# Editing a nanobody against an archaeal DUF167 protein

A tyrosine on a helix stands out in a binding site otherwise built from strands and loops. It belongs to our target, a DUF167 domain-containing protein from Archaea, and the binder is a 126-residue nanobody.

Target sequence, possibly one domain of the protein: MRLKIKIHPSSSQEKILKISECEFEVWIKEKPIDGKANDSLEKFLKNYFKSKVKVIHGFTSRNKIVEVED

Starting nanobody: QVQLVESGGGLVQAGDSLRLSCAASGRISSDAIMGWFRQALGKEREFVAVILLRDDTTYYTDSVKGRFTISRDNAKNTVYLQMNSLKPEDTAVYYCARYDGGPPYISVLKNDMDYWGQGTQVTVSS

This is the structural model for those sequences.
Amino acid sequence: MRLKIKIHPSSSQEKILKISECEFEVWIKEKPIDGKANDSLEKFLKNYFKSKVKVIHGFTSRNKIVEVED
Amino acid sequence: QVQLVESGGGLVQAGDSLRLSCAASGRISSDAIMGWFRQALGKEREFVAVILLRDDTTYYTDSVKGRFTISRDNAKNTVYLQMNSLKPEDTAVYYCARYDGGPPYISVLKNDMDYWGQGTQVTVSS
Repeated sequence: MRLKIKIHPSSSQEKILKISECEFEVWIKEKPIDGKANDSLEKFLKNYFKSKVKVIHGFTSRNKIVEVED
Repeated sequence: QVQLVESGGGLVQAGDSLRLSCAASGRISSDAIMGWFRQALGKEREFVAVILLRDDTTYYTDSVKGRFTISRDNAKNTVYLQMNSLKPEDTAVYYCARYDGGPPYISVLKNDMDYWGQGTQVTVSS
């Protein structure tokens, strides 16, 4: 299942806003440096969806596509 | 029982302002999310703005950013939507809604809302 994610790095709090079944905004504490934001995003979403999550597009963009496994 | 009652709708000209109010009856959890949705004729009900009652954090749909402001008066159990620079495209029935889920998992989906008001019509003529 592929989702559109807009990330907000360097946030004071971690949270997720569900905009649609396939669109989310995610706030993460990590800075957007050296892929740390992508790793933090994948970890946060794994806890949210209870499934493996991988960024598949937009590795250096705030607008990403992730794939969520069953 | 929770009831949500909207007021403040009406007919205005493009460029005008309106302020909608949503009065809630009963106790509101400090973790609740309240907000506004709208439904134009022949369209699906869509998210407009929400406010998190815990910390007053707000979220807006893109088409209203910079023009609409959501706020609240906790003492009166009332949520407001200040609508400035109104456009004909803003014409819709505006609904107040409440979601009792809360952070860190926030939703603006109509199907996740726990309570709805009856709606108030806003009509913006050109």

That tyrosine is the target's Tyr48, and the nanobody's Tyr105 packs against it. The surrounding CDR3 loop lies along a target strand, with binder residues 104, 106 and 108 making backbone hydrogen bonds to the target's Ile16 and Lys18. From CDR2, Tyr59 rests on the target's Leu17.

All structures and binding outcomes here come from computation, not experiment. Numbering is sequential along each chain, without an antibody scheme. Every substitution is in the nanobody, and each design is compared with the best so far, the working design.

## Pro104Arg

The Pro104Arg variant is predicted to be better able to bind the target. Proline in this CDR3 position packs on the target's Lys15 and makes a backbone hydrogen bond with Ile16. Arginine keeps both, packs on Phe44 and forms a salt bridge with Glu14, so its length and positive charge probably suit the spot. This becomes the working design.

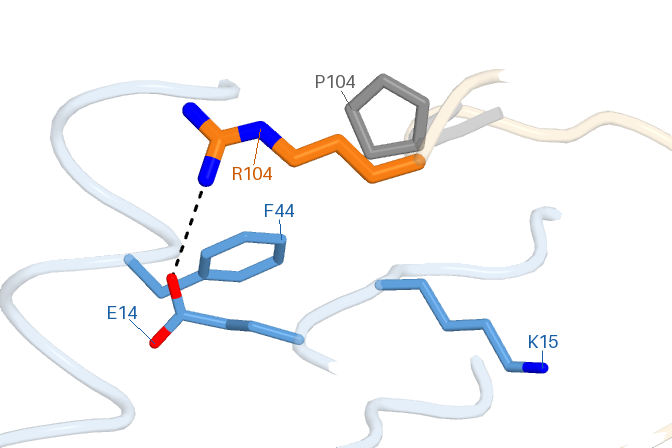
Pro104Arg, with the old side chain in gray, the new one in orange, and the target's Glu14, Lys15 and Phe44 in blue. The close-ups each come from a single predicted structure, whose polar contacts are dashed; a bond that most other predictions lack is treated as absent in the text.

## Ser107Asn

With Ser107Asn, the modelled binder appears to bind far less tightly. Serine, in the middle of the paired CDR3 stretch, packs on the target's Lys18, while the variant has no reliable pose. A larger polar group may sit awkwardly so near the backbone pairing. Serine stays.

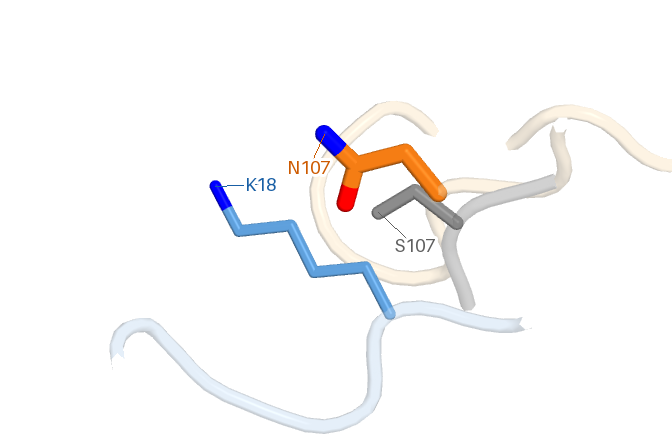
Ser107Asn beside the target's Lys18.

## Asp55Glu+Val108Tyr

Asp55Glu+Val108Tyr badly undermines the predicted interaction. In the working design, Asp55 of CDR2 forms a salt bridge with the target's Lys6, and Val108 packs on Ile19 while its backbone bonds to Lys18. The variant cannot be placed with confidence. Either the longer acid or the bulky ring could be responsible, and neither is kept.

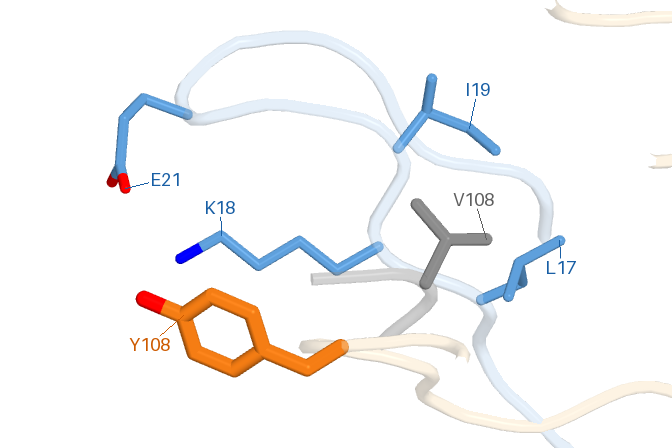
Val108Tyr laid onto the earlier pose, with the target's Leu17, Lys18, Ile19 and Glu21.

## Gly101Asp+Ser107Asn

Against the working design, Gly101Asp+Ser107Asn is computed to be weaker. Gly101 in CDR3 only grazes the target's Gln13, and Ser107 lies against Lys18. No dependable pose emerges. Asparagine is already unfavorable alone, so the loss cannot be pinned on the aspartate. Both are dropped.

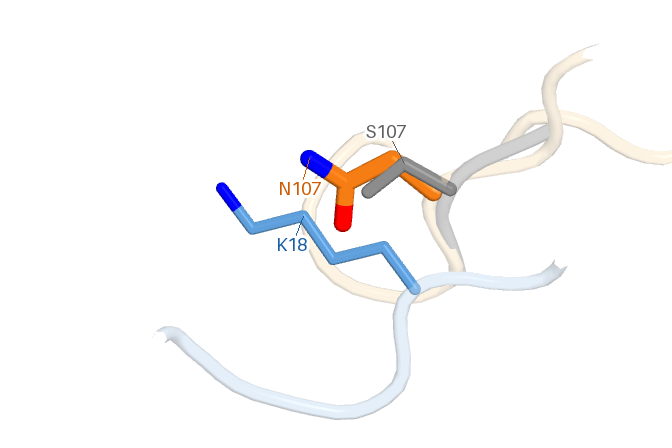
The Ser107Asn half of the pair, near the target's Lys18.

## Tyr105Gly

The Tyr105Gly change is expected to hurt binding. The tyrosine packs on the target's Ile16, Phe44 and Tyr48, a hydrophobic patch where strand meets helix. Glycine has no side chain to cover it and loosens the loop, which may be why the pose becomes uncertain.

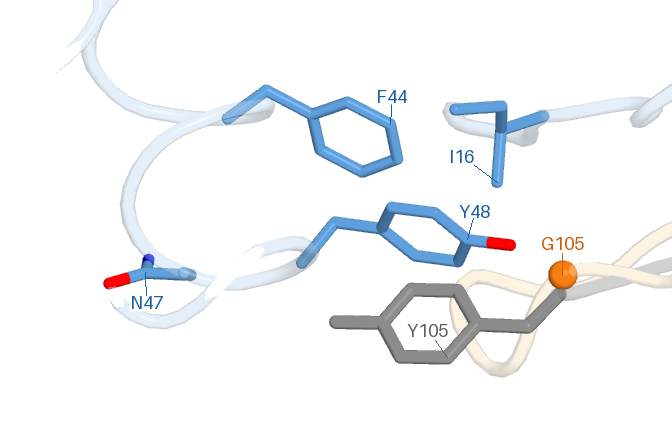
Tyr105Gly facing the target's Ile16, Phe44, Asn47 and Tyr48.

## Tyr105Phe

Tyr105Phe is thought to leave the modelled binder less able to bind. Phenylalanine retains the ring that meets the target's Ile16, Phe44 and Tyr48, yet it gives no trustworthy pose. The hydroxyl seems to matter, although tyrosine's contacts show no hydrogen bond that would explain it.

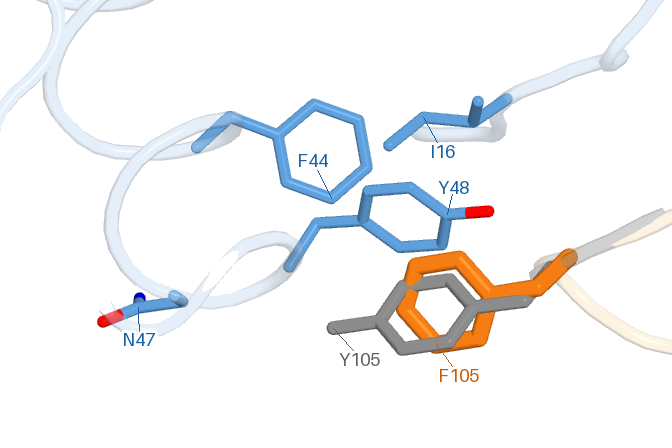
Tyr105Phe with the target's Ile16, Phe44, Asn47 and Tyr48.

## Asp100Gly

With Asp100Gly, the binder is predicted to bind about as tightly. Both residues merely brush the target's Gln13, and the binder's Arg104 gains a hydrogen bond to the backbone of Glu14. This CDR3 acid apparently contributes little. With no clear gain, the working design is unchanged.

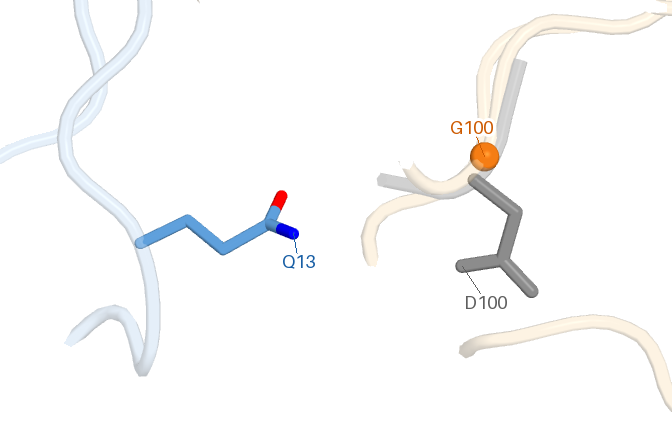
Asp100Gly near the target's Gln13.

## Tyr59Gly

Tyr59Gly leaves the computed binding essentially undisturbed. In the working design, Tyr59 packs on the target's Ile19, Glu23 and Glu25 and hydrogen-bonds to Glu25. Glycine makes no lasting contact, but the pose shifts: the binder's Phe47 meets Ile19, Leu52 packs on Lys15, and Asp55 forms a salt bridge with Lys15. These may offset the loss. Glycine is not adopted.

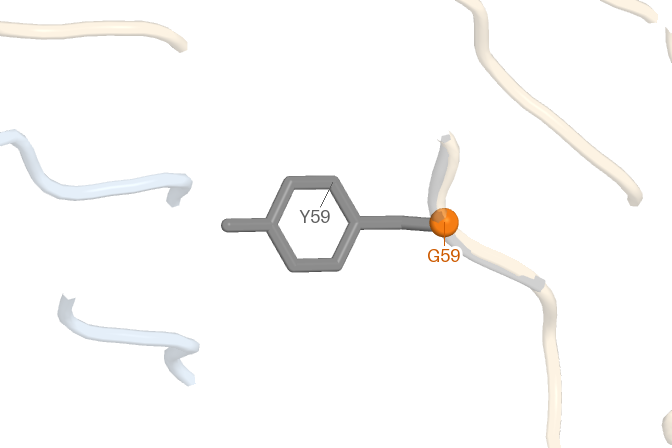
Tyr59Gly, with the old binder laid onto the new pose and no target residue close enough to draw.

## Tyr105Leu

Tyr105Leu comes out weaker than the working design in the prediction. Leucine offers a hydrophobic side chain to the target's Ile16, Phe44 and Tyr48, but no convincing pose results. Taken with glycine and phenylalanine, this suggests the patch prefers tyrosine's full shape and polar tip. Tyr105 remains.

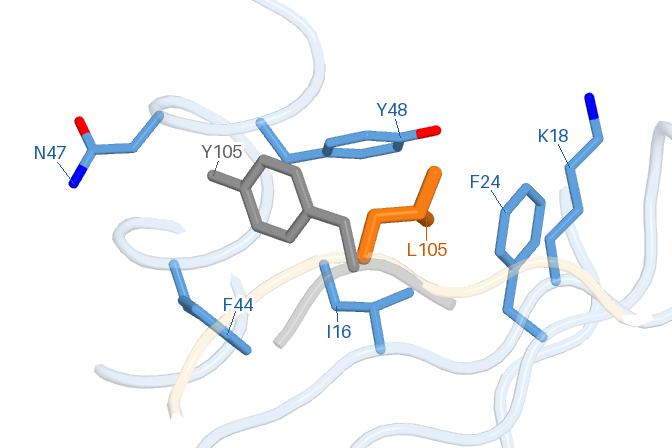
Tyr105Leu among target residues including Ile16, Phe44 and Tyr48.

## Arg104Val

The Arg104Val change hurts predicted binding. Arginine pairs with the target's Glu14 and packs on Lys15 and Phe44, whereas the valine variant has no settled pose. Short and uncharged, valine probably cannot replace that reach or the salt bridge.

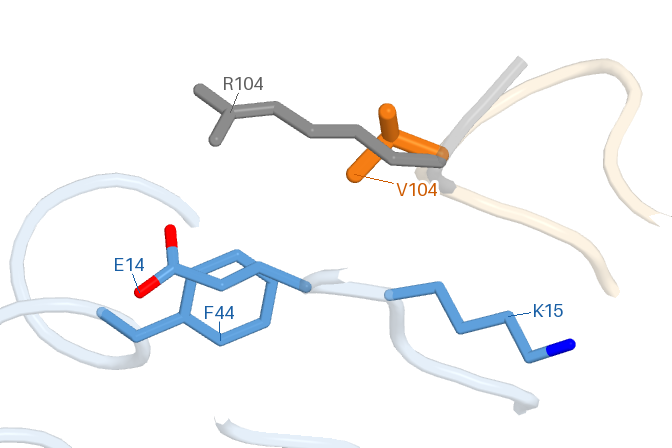
Arg104Val with the target's Glu14, Lys15 and Phe44.

## Arg104Phe

The Arg104Phe variant is expected to be much less able to bind. A ring could in principle pack on the target's Phe44, but it cannot pair with Glu14, and the pose is again unreliable. Arginine outdoes proline, valine and phenylalanine, which points to a preference for a flexible, positive side chain. It stays.

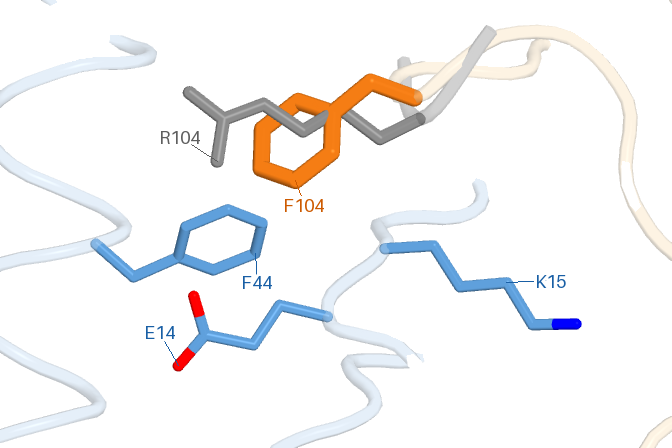
Arg104Phe with the target's Glu14, Lys15 and Phe44.

## Asp100Asn+Pro103Arg

With Asp100Asn+Pro103Arg, the modelled binder appears to bind more tightly. Position 100 loses its faint touch on the target's Gln13, while position 103, previously without a steady contact, now just reaches Lys15. Such marginal contacts do not explain the gain. CDR3 becomes more positive and loses a rigid proline, but neither substitution is tested alone. Both join the working design.

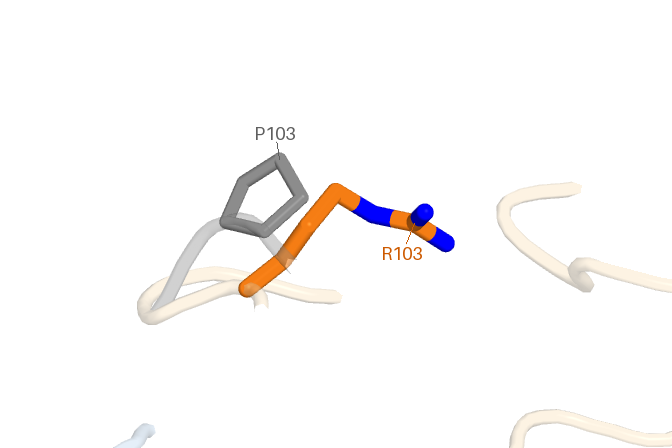
Pro103Arg, with no target residue near enough to draw.

## Tyr59Arg

Tyr59Arg undermines the predicted interaction. Arginine trades tyrosine's packing on the target's Ile19, Glu23 and Glu25, and its hydrogen bond, for packing on Leu17 and a salt bridge with Glu25. The pose shifts, and the binder's Ile33 leaves Leu17 while Leu52 leaves Glu25 and Trp27.

Meanwhile, its Asp55 pairs with Lys15, and Leu109 and Asp112 engage Lys18. This exchange does not clearly explain the loss, but it shows that new salt bridges are no guarantee of improvement. Tyrosine is retained.

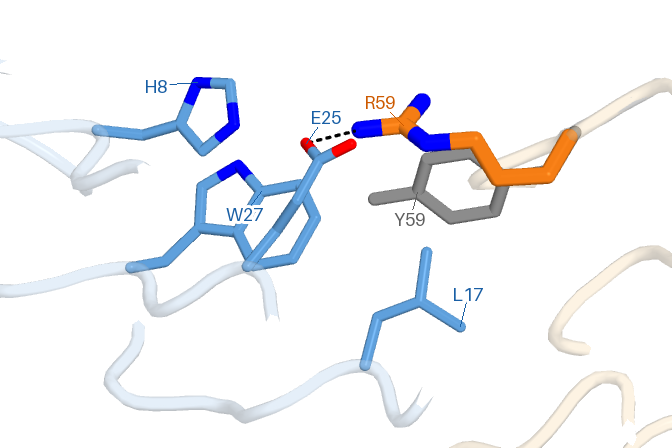
Tyr59Arg, with the old binder laid onto the new pose, near the target's His8, Leu17, Glu25 and Trp27.

## Ile106Val

Compared with the working design, Ile106Val is predicted to be weaker. Valine preserves the backbone hydrogen bonds to the target's Ile16 and Lys18 and the packing on Leu17, but loses isoleucine's contact with Lys15. One carbon smaller, it probably fills the space along the strand less well, and it is set aside.

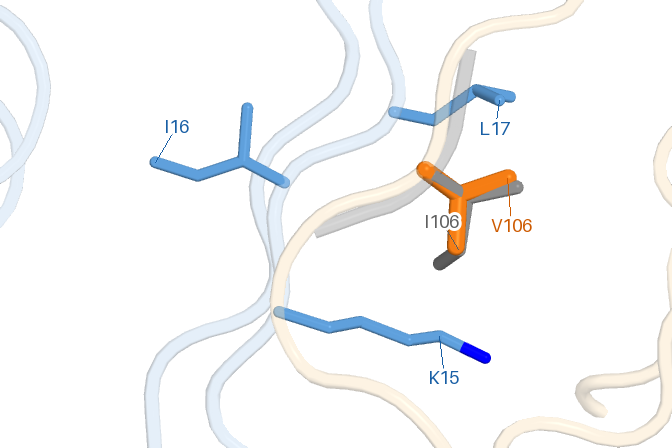
Ile106Val against the target's Lys15, Ile16 and Leu17.

## Ser107Asn with Asn100 and Arg103 in place

On this background, Ser107Asn hurts computed binding. Asparagine packs on the target's Lys18 as serine does, while the binder's Tyr59 loses contact with Glu23. The larger residue may nudge the binder's seating, though the contacts offer little explanation. Serine is kept.

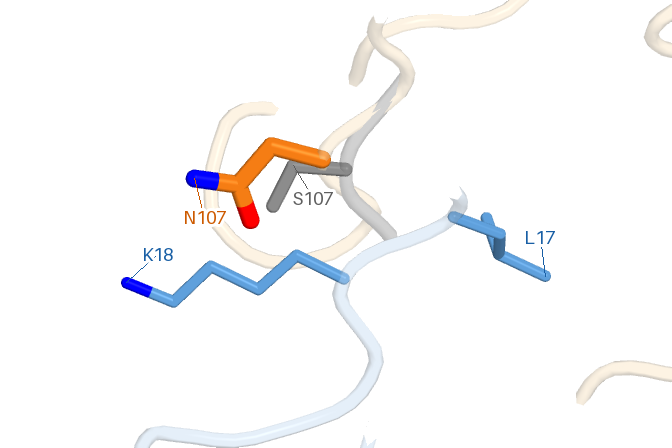
Ser107Asn beside the target's Leu17 and Lys18.

## Thr57Tyr

The Thr57Tyr variant is predicted to be far better able to bind. Threonine in this CDR2 position hydrogen-bonds to the target's Lys6. Tyrosine instead packs on Lys15 and Trp27, where a broad ring plausibly suits the lysine's hydrocarbon stem and the flat indole.

The pose shifts too. The binder's Asp55 pairs with Lys15, Tyr59 packs on Leu17 and Arg104 packs on Glu14, while Ile33 leaves Leu17 and Leu52 leaves Glu25 and Trp27. Tyr59Arg brings much the same rearrangement without benefit, so the new ring is the likelier source of the gain. Tyr57 enters the working design.

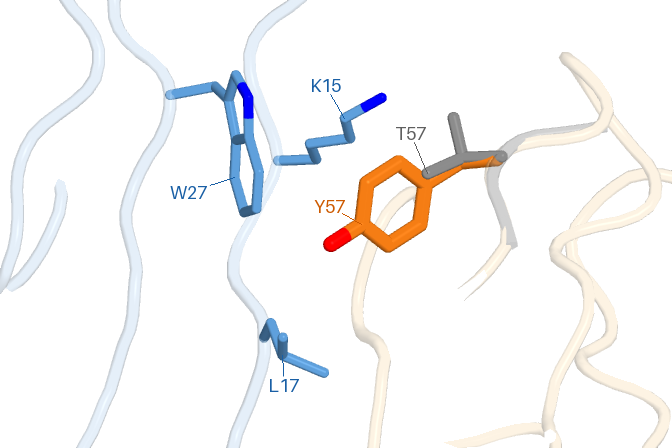
Thr57Tyr, with the old binder laid onto the new pose, beside the target's Lys15, Leu17 and Trp27.

## Ile106Val+Ser107Asn

With Ile106Val+Ser107Asn, the binder is expected to bind much less tightly. Valine keeps isoleucine's backbone bonds and its packing on the target's Leu17, and asparagine packs on Lys18, which serine now only skims.

The larger differences lie in CDR2: Asp55 and Tyr57 lose the target's Lys15, and Tyr59 loses Leu17. New packing of Leu52 on Trp27, Tyr57 on His8 and Tyr105 on Phe44 apparently fails to compensate. Each substitution is unfavorable alone on the previous working design, so both may contribute. Neither is kept.

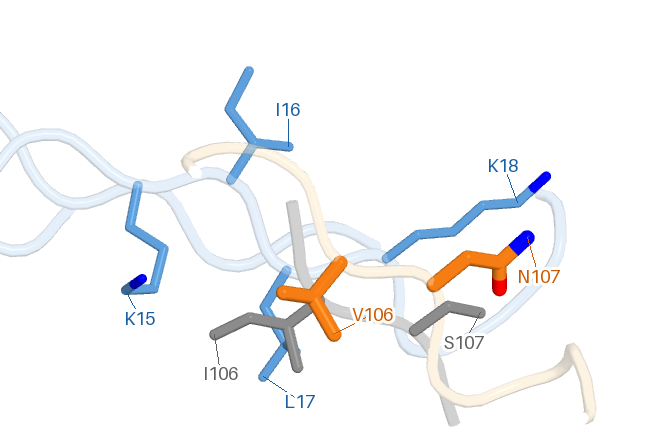
Ile106Val+Ser107Asn along the target's Lys15, Ile16, Leu17 and Lys18.

## What this target wants from a binder

The best design overall carries Thr57Tyr+Asp100Asn+Pro103Arg+Pro104Arg. It is predicted to bind far better than the start, with moderate confidence in the modelled interface.

Final nanobody: QVQLVESGGGLVQAGDSLRLSCAASGRISSDAIMGWFRQALGKEREFVAVILLRDDYTYYTDSVKGRFTISRDNAKNTVYLQMNSLKPEDTAVYYCARYNGGRRYISVLKNDMDYWGQGTQVTVSS

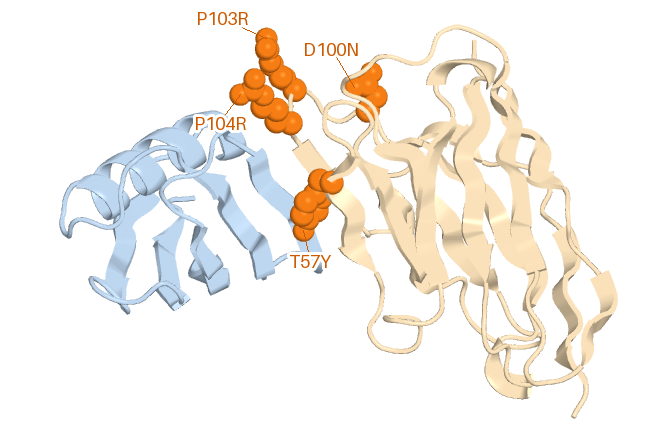
The final complex, with the target in pale blue, the binder in pale orange and side chains that differ from the start as orange spheres.

The predictions favor a CDR3 that pairs its backbone with the target's Ile16 and Lys18. Along it, they prefer a long, positive arginine at 104 beside Glu14 and Lys15, tyrosine at 105 against Ile16 and Tyr48, isoleucine at 106 over Leu17, and a small serine at 107. Further on, the binder's Val108 packs on Ile19, Leu109 covers Lys18, Ser20 and Glu21, and Asp112 pairs with Lys18. Asn100 and Arg103 are supported only as a pair.

In CDR2, the predictions favor tyrosine at 57 against the target's Lys15 and Trp27, with the acidic Asp55 also engaging Lys15. Tyr59 covers Leu17, although an earlier design tolerates glycine there.

They disfavor valine or phenylalanine at 104, every tested replacement for Tyr105, valine at 106, asparagine at 107, arginine at 59, and Asp55Glu combined with Val108Tyr. Along the paired strand, even conservative substitutions carry a predicted cost.